Side-chain substitutions in a minibinder against a bacterial head completion adaptor

The target was a bacterial head completion adaptor.

Target sequence: MNFLQLVQRFRQETNYANTGPTTVVNQVGDHSRAIDWVIDAYRELQNREFWRWMRKSFTLTTSQGVDTYDYTSCIDTPTGVAISRFKAWCLNNRYNRPKCYLNSTGVSAEYYLTYTSWDSFSQMYKIGTQNQGQPAFITVDPGDNIVVGPSPDDAYVITGEYQRGAQVLSDNTEEPDMPVDYHMLIVYLAMEDAGYFDSADEVLLRSQRKGRRILRQLEGTQLPKLRKAGPLA

Starting minibinder sequence: SKAQKIEQLAQQKKDRVEDEIDDEDDREMAIDLIENIVHQFLHNGQLDEQFAQQIKLFARQAFDSDQAVEIILELLLQIMQLQ

Backbone model:
């Protein structure tokens, strides 16, 4: 379902005499409120958990003497475009560890980086004069930047995982990245908020009943199985 | 060759890690660290002393098992003796 369809379906579920807006752009009044509930419901859902559909790959190319990189220095590997939505680095995943290779040699010389805590990294590398070299350790600083040690002596390519930031729907035809079978959950979560706002017990009970079923299915397929600390760096 | 000796030494240490370290997390970390040490040596032709000190500092903090730390420190010493 696209964004316009989600809002139209929400209006059908909460007011059977109203087919909803013909566009999500520049709306006011009751249409604007309906649009906001759909946006907020989907944003809230995305922020609840580290969902599998929001886990992505990044690529970073280092520069000589630069050890610190924010997410704007990285590209989203599948699409090849700059990362625009960012929640967290996922560098401590034993099943998909961050990798590195010297750019001039290419991927055939690829090796794994060792993840460490920021505190441990700081004890190793944030003291005195440090030699440049081939990166061996990777961490995340308090500002959510990737930091490598030794500081790169050349251009290296680093690949790994990150968690995307919440998608904020804006265009009529934009679709949630969430698997399509679960898109009705967004409608039911928006109905729950509308039921609380209007004190509409029927809307609230209906949305909770239908939404809970879909949420359980989503949790069953889209939550990662974690044995250690989550996607924290 | 030195490279062959270093790879053989690393394999001996990995085998000790698998045999002697009970904690799964320490085993995985030790294997990864051994591979990283070897890769640094093979890339540079030698193991930098500052890097070796950083590995020692990391190993003393990272492992629950004293045996895992000992295996890493022994590897570093043996590599430094060969170069």
């Amino acid at each position: 379902m696209n964004f316009l369809q989600l809002v139209q379906r929400f209006r059908q579920e909460t007011n059977y005499a109203n087919t909803g807006p013909t566009t999500v752009v520049n709306q006011v009044g009751d249409h604007s409120r309906a649009i906001d509930w759909v946006i907020d419901a989907y944003r809230e859902l995305q922020n609840r958990e580290f969902w599998r559909w929001m886990r992505k790959s990044f690529t970073l190319t280092t520069s000589q003497g630069v050890d610190t990189y924010d997410y704007t220095s990285c590209i989203d590997t599948p699409t090849g475009v700059a990362i625009s939505r960012f929640k967290a680095w996922c560098l401590n995943n034993r099943y998909n560890r961050p990798k590195c290779y010297l750019n001039s040699t290419g991927v055939s010389a690829e090796y794994y980086l060792t993840y460490t805590s920021w505190d441990s990294f700081s004890q190793m590398y944030k003291i005195g004069t440090q030699n440049q070299g081939q990166p061996a350790f990777i961490t995340v600083d308090p500002g959510d930047n990737i930091v490598v040690g030794p500081s790169p002596d050349d251009a290296y390519v680093i690949t790994g995982e990150y968690q995307r930031g919440a998608q904020v729907l804006s265009d009529n035809t934009e679709e949630p990245d969430m698997p399509v079978d679960y898109h009705m959950l967004i409608v039911y979560l928006a109905m729950e908020d509308a039921g609380y706002f209007d004190s509409a017990d029927e809307v609230l009970l209906r949305s909770q009943r239908k939404g809970r079923r879909i949420l359980r299915q989503l949790e069953g397929t889209q939550l990662p199985k974690l044995r250690k600390a989550g996607p924290l760096a | 060759s030195k490279a062959q000796k270093i790879e053989q030494l690393a394999q001996q240490k990995k085998d000790r890690v698998e045999d002697e370290i009970d904690d799964e997390d320490d085993r995985e970390m030790a294997i990864d660290l051994i591979e990283n040490i070897v890769h640094q040596f093979l890339h540079n032709g030698q193991l930098d002393e500052q890097f070796a000190q950083q590995i020692k500092l990391f190993a003393r903090q990272a492992f629950d098992s004293d045996q895992a730390v000992e295996i890493i420190l022994e590897l570093l010493l043996q590599i430094m003796q060969l170069q």

All structures and outcomes below were predicted by computation, and none was measured in an assay.

1. The L33Q/F51W/L57N mutant ranked far lower than the starting design. No reliable pose was predicted. Originally, Leu33 lay against target Phe137, Phe51 against Ala136 and Pro150, and Leu57 against Gln123 and Met124. Making both leucines polar while enlarging Phe51 may have disrupted this largely hydrophobic packing.

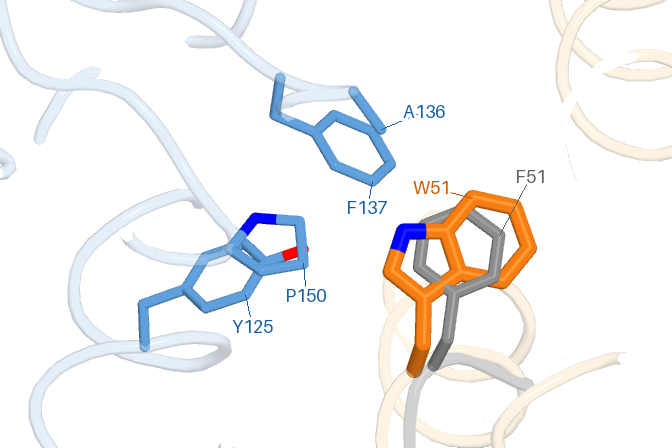
F51W overlaid on the earlier pose near Ala136, Phe137 and Pro150, with the old side chain gray, the new one orange and target residues blue. Throughout, dashed lines are the polar contacts of just the one model drawn; the description keeps to bonds found in a majority of the models.

2. H43Y/F58Y left computed binding essentially unchanged, and the starting sequence remained the working design. In helix 2, Tyr43 kept the histidine's contact with target Gln134 and added a hydrogen bond to Tyr156. In helix 3, Tyr58 covered target Thr114, Thr116, Met124 and Phe137 as phenylalanine had, suggesting room for the extra hydroxyl.

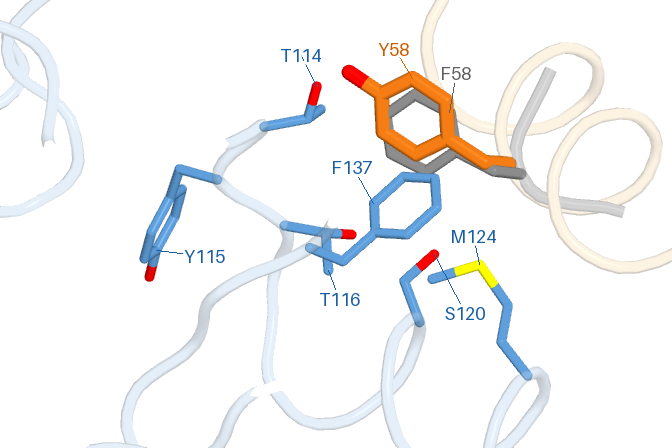
F58Y beside target Thr114, Thr116, Met124 and Phe137.

3. With Q40M/D48N/L57K, computed binding went down sharply. The mutant could not be placed with confidence. Methionine could not reproduce the hydrogen bond from Gln40 to the target's Gln134 backbone, and lysine brought a charge to the position facing Met124. Either might have mattered, whereas the loop residue Asp48 had only grazed target Asn131.

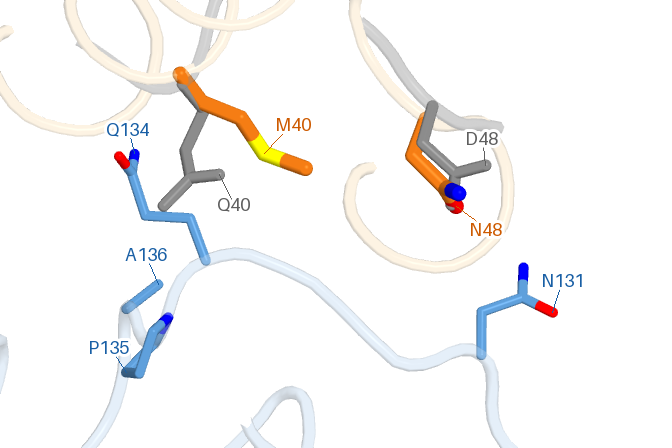
Q40M/D48N overlaid on the earlier pose near target Asn131 and Gln134.

4. E28R/D48S/F58M also ranked far lower. Glu28 had formed a salt bridge with target Arg94, but Arg28 put a positive charge near both Arg94 and Arg227. Met58 retained target Met124 and Phe137 without the aromatic ring's contacts to Thr114 and Thr116, and Ser48 made no lasting contact. Repulsion and reduced packing were both plausible causes.

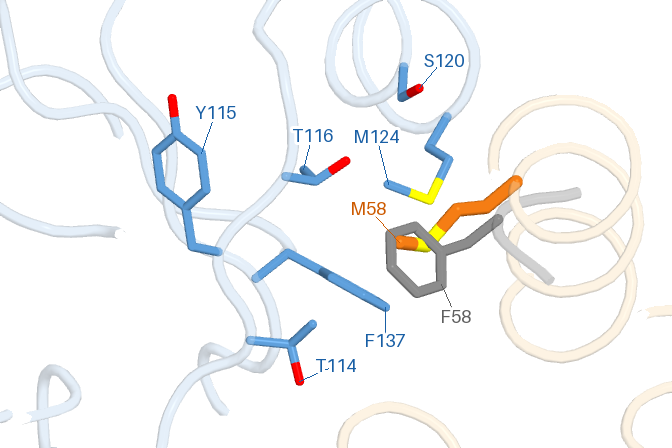
F58M with target Thr114, Thr116, Met124 and Phe137.

5. A large drop in computed binding followed F51Y/I55R. The binding mode became uncertain. Phe51 and Ile55 had formed a nonpolar face of helix 3 against target Ala136, Pro150 and Phe137, where a hydroxyl and a charged group may have been costly to bury.

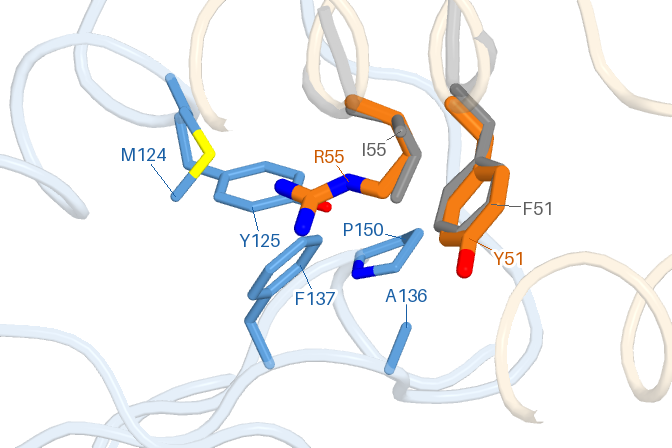
F51Y/I55R overlaid on the earlier pose near target Ala136, Phe137 and Pro150.

6. The E28R/Q54R mutant ranked well below the working design. Arg28 hydrogen-bonded to target Asn92 but gave up the salt bridge to Arg94. Arg54 still lay against target Met124 and Tyr125 and bonded to Gln130, yet lost the glutamine's hydrogen bonds to Tyr125 and the Met124 backbone. An amide, which both donates and accepts hydrogen bonds, probably suited that site better.

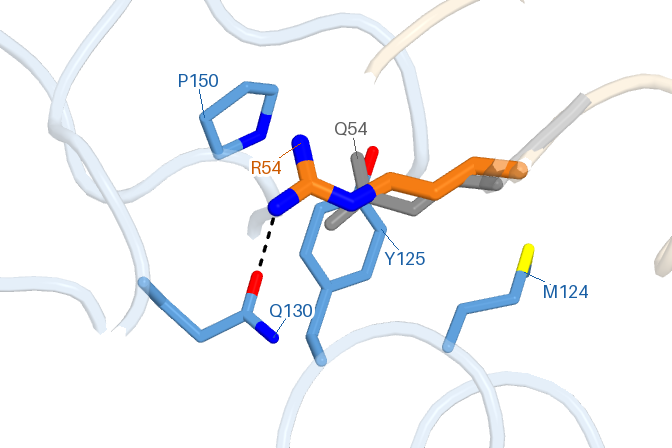
Q54R among target Met124, Tyr125 and Gln130.

7. D25F/E28Q made no appreciable difference to the ranking and was not retained. Phe25 rested on target Arg94, replacing the aspartate's salt bridge to Lys228, while Gln28 only brushed Arg97. The salt bridges from binder positions 24 and 28 to Arg94 also disappeared. These charge pairs therefore seemed dispensable, unless the new packing compensated.

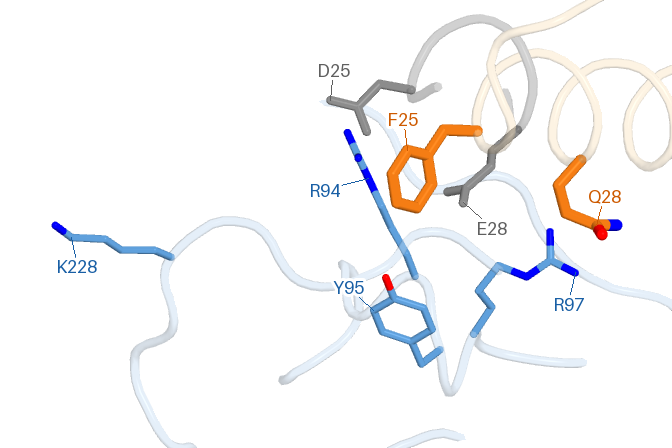
D25F/E28Q near target Arg94, Arg97 and Lys228.

8. Computed binding went down with H43Y/Q50L/Q61N. Gln50 had hydrogen-bonded to the target's Thr129–Asn131 loop, which Leu50 scarcely reached. The shorter Asn61 kept a bond to target Gln123 but lost Ser120, and Tyr43 stayed against Gln134 while bonding to the Ala109 backbone. Since H43Y had been tolerated in mutant 2, the glutamine substitutions were the likelier causes.

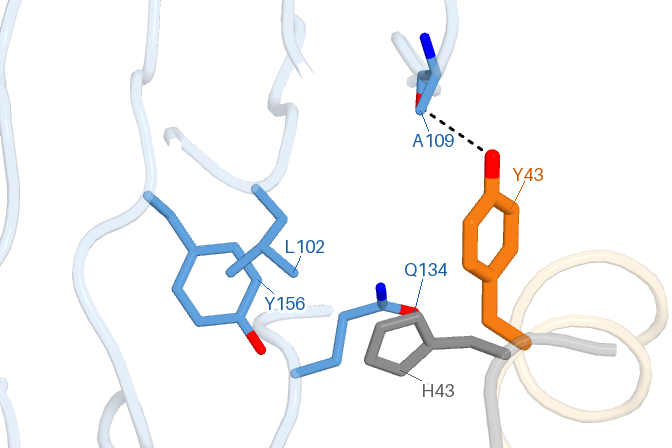
H43Y near target Ala109, Gln134 and Tyr156.

9. N36L/L57F ranked higher and became the working design. Leu36 gave up the asparagine's hydrogen bond to the target's Tyr112 backbone, but packed against Tyr111 as well as Ala136. Phe57 presented a broader surface to the leucine's former partners, Gln123 and Met124. Greater nonpolar coverage may have explained the gain, although neither substitution was tested alone.

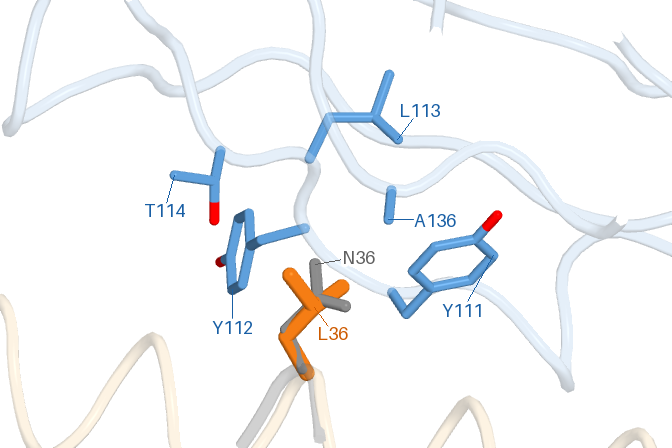
N36L beside target Tyr111, Tyr112 and Ala136.

10. Against this new working design, Q50N/F57H ranked far lower. Asn50, one methylene shorter than glutamine, lost the hydrogen bonds to the target loop and barely reached Asn131. Binder Phe51 also lost contact with target Pro150. His57 remained against target Gln123 and Met124 and gained a hydrogen bond to Gln123, so the clearer damage lay around position 50.

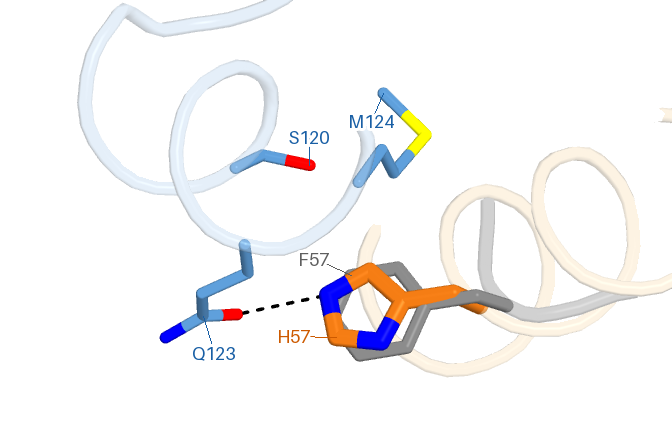
F57H beside target Gln123 and Met124.

11. M29L/L36F/Q50E sent computed binding steeply down. No dependable complex emerged. Met29 had made no persistent contact, but phenylalanine may have been too bulky between target Tyr111 and Ala136. Glu50 also lacked the amide hydrogens that glutamine could donate to the target loop's backbone.

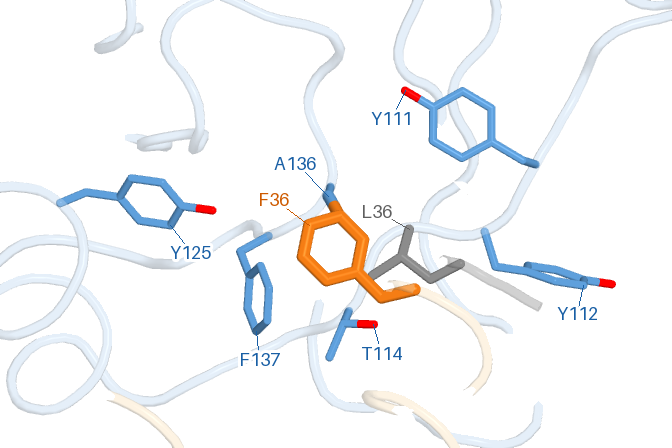
L36F near target Tyr111, Ala136 and Phe137.

12. The ranking was much lower for D48Y/Q50H/F58Y. Tyr48 lost the hydrogen bond that Asp48 made to target Asn131 in the working design, His50 disengaged from the same loop, and binder Phe51 again left Pro150. Tyr58 preserved the packing on target Thr114, Thr116 and Phe137, which pointed to the loop contacts as the more probable cause.

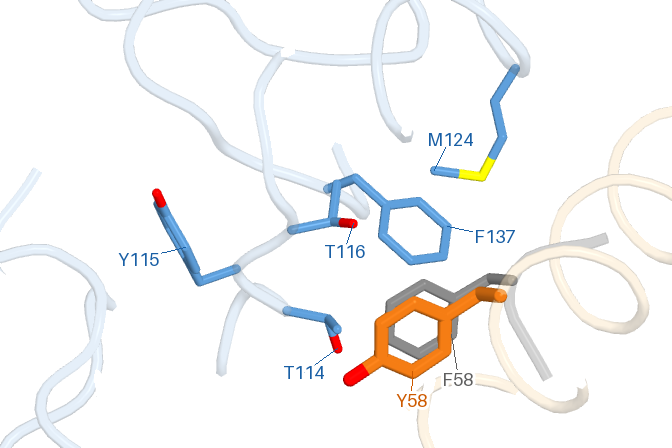
F58Y with target Thr114, Thr116 and Phe137.

13. For D25W/D32N/Q50T, computed binding went down by a wide margin. Trp25 packed on target Arg94 in place of a salt bridge, and Asn32 exchanged its salt bridge to Arg97 for a hydrogen bond to Thr114. The short Thr50 made no steady contact, while binder Asp48 and Phe51 lost Asn131 and Pro150, respectively. This recurring pattern suggested that Gln50 helped to seat the start of helix 3.

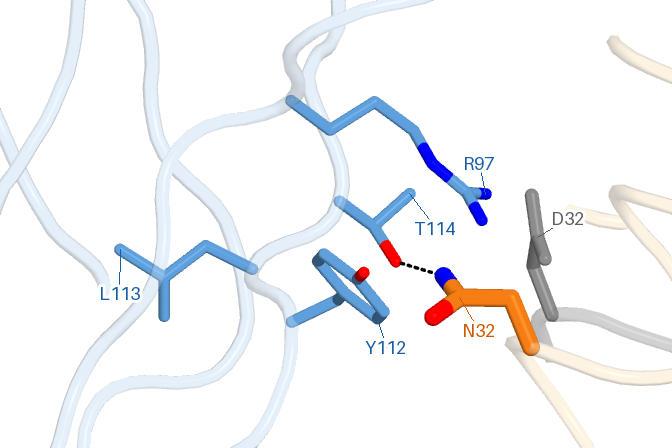
D32N near target Arg97 and Thr114.

14. Computed binding went up with L36H/H39R/Q78L, which became the working design. His36 kept the leucine's packing on target Tyr111 and Ala136 and added hydrogen bonds to Thr114 and the Ala136 backbone. Arg39 lay along target Tyr111 and Gln134, without the former hydrogen bond to Gln134. Nearby, binder His43 gained a bond to Asp153 and Gln40 left Gln134. Position 78, in helix 4, had no steady target contact before or after. The combined packing and polarity of His36 offered a plausible, though unisolated, explanation.

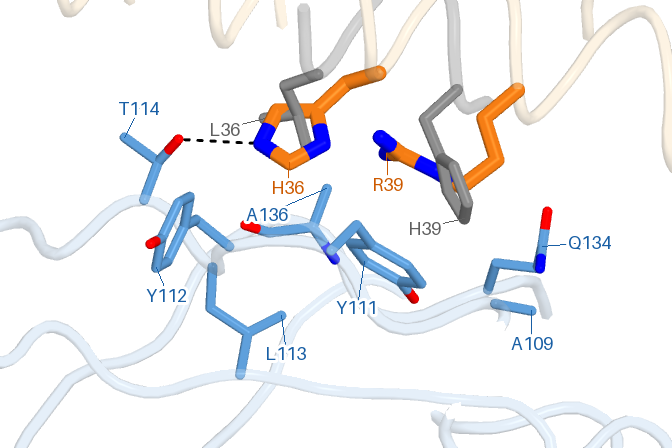
L36H/H39R among target Tyr111, Thr114, Gln134 and Ala136.

15. Q54L/F58R ranked far below the working design. Its pose could not be assigned confidently. Leucine could not make the hydrogen bonds of Gln54 to target Met124, Tyr125 and Gln130, and arginine replaced the ring facing Met124 and Phe137 with a charge. Both sites had probably received unsuitable chemistry.

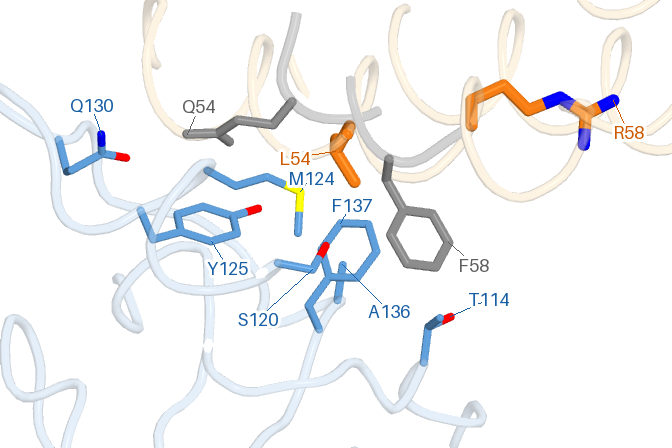
Q54L/F58R overlaid on the earlier pose near target Met124, Tyr125, Gln130 and Phe137.

Mutant 14 was the best design overall. It carried N36H/H39R/L57F/Q78L relative to the start, ranked far higher than that sequence and had a confidently predicted interface.

Final sequence: SKAQKIEQLAQQKKDRVEDEIDDEDDREMAIDLIEHIVRQFLHNGQLDEQFAQQIKFFARQAFDSDQAVEIILELLLLIMQLQ

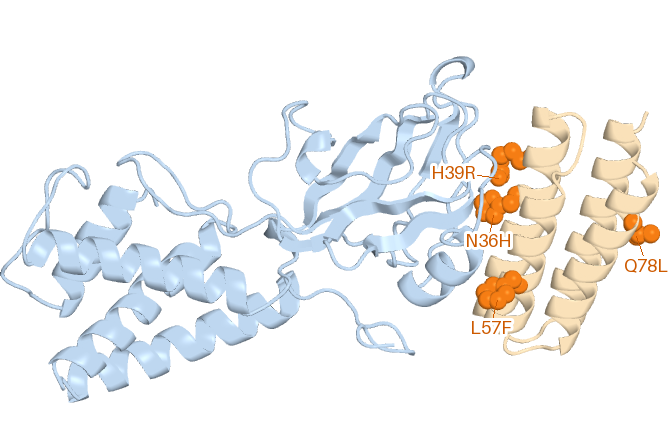
The final complex, with the target pale blue, the binder pale orange and side chains differing from the start shown as orange spheres.

The predictions favored a nonpolar center on helices 2 and 3, with binder Leu33, Phe51, Ile55 and Phe58 covering target Ala136, Phe137, Pro150 and Met124, and Phe57 against Gln123 and Met124. Tyrosine was tolerated at position 58. Around this center, they favored glutamine at 50 and 54, with the reach and hydrogen bonding to engage the target's Thr129–Asn131 loop and Met124–Tyr125. The best design also had a histidine at 36 that both packed and hydrogen-bonded, Arg39 along target Tyr111, and Asp25 and Asp32 opposite Arg94 and Arg97, although the charge at 25 appeared replaceable.

Because substitutions were always combined, these preferences remained inferences. The predictions argued against replacing Gln50 or Gln54, placing arginine at 28 near the target's arginines, putting phenylalanine at 36, and introducing positive charge at 55, 57 or 58.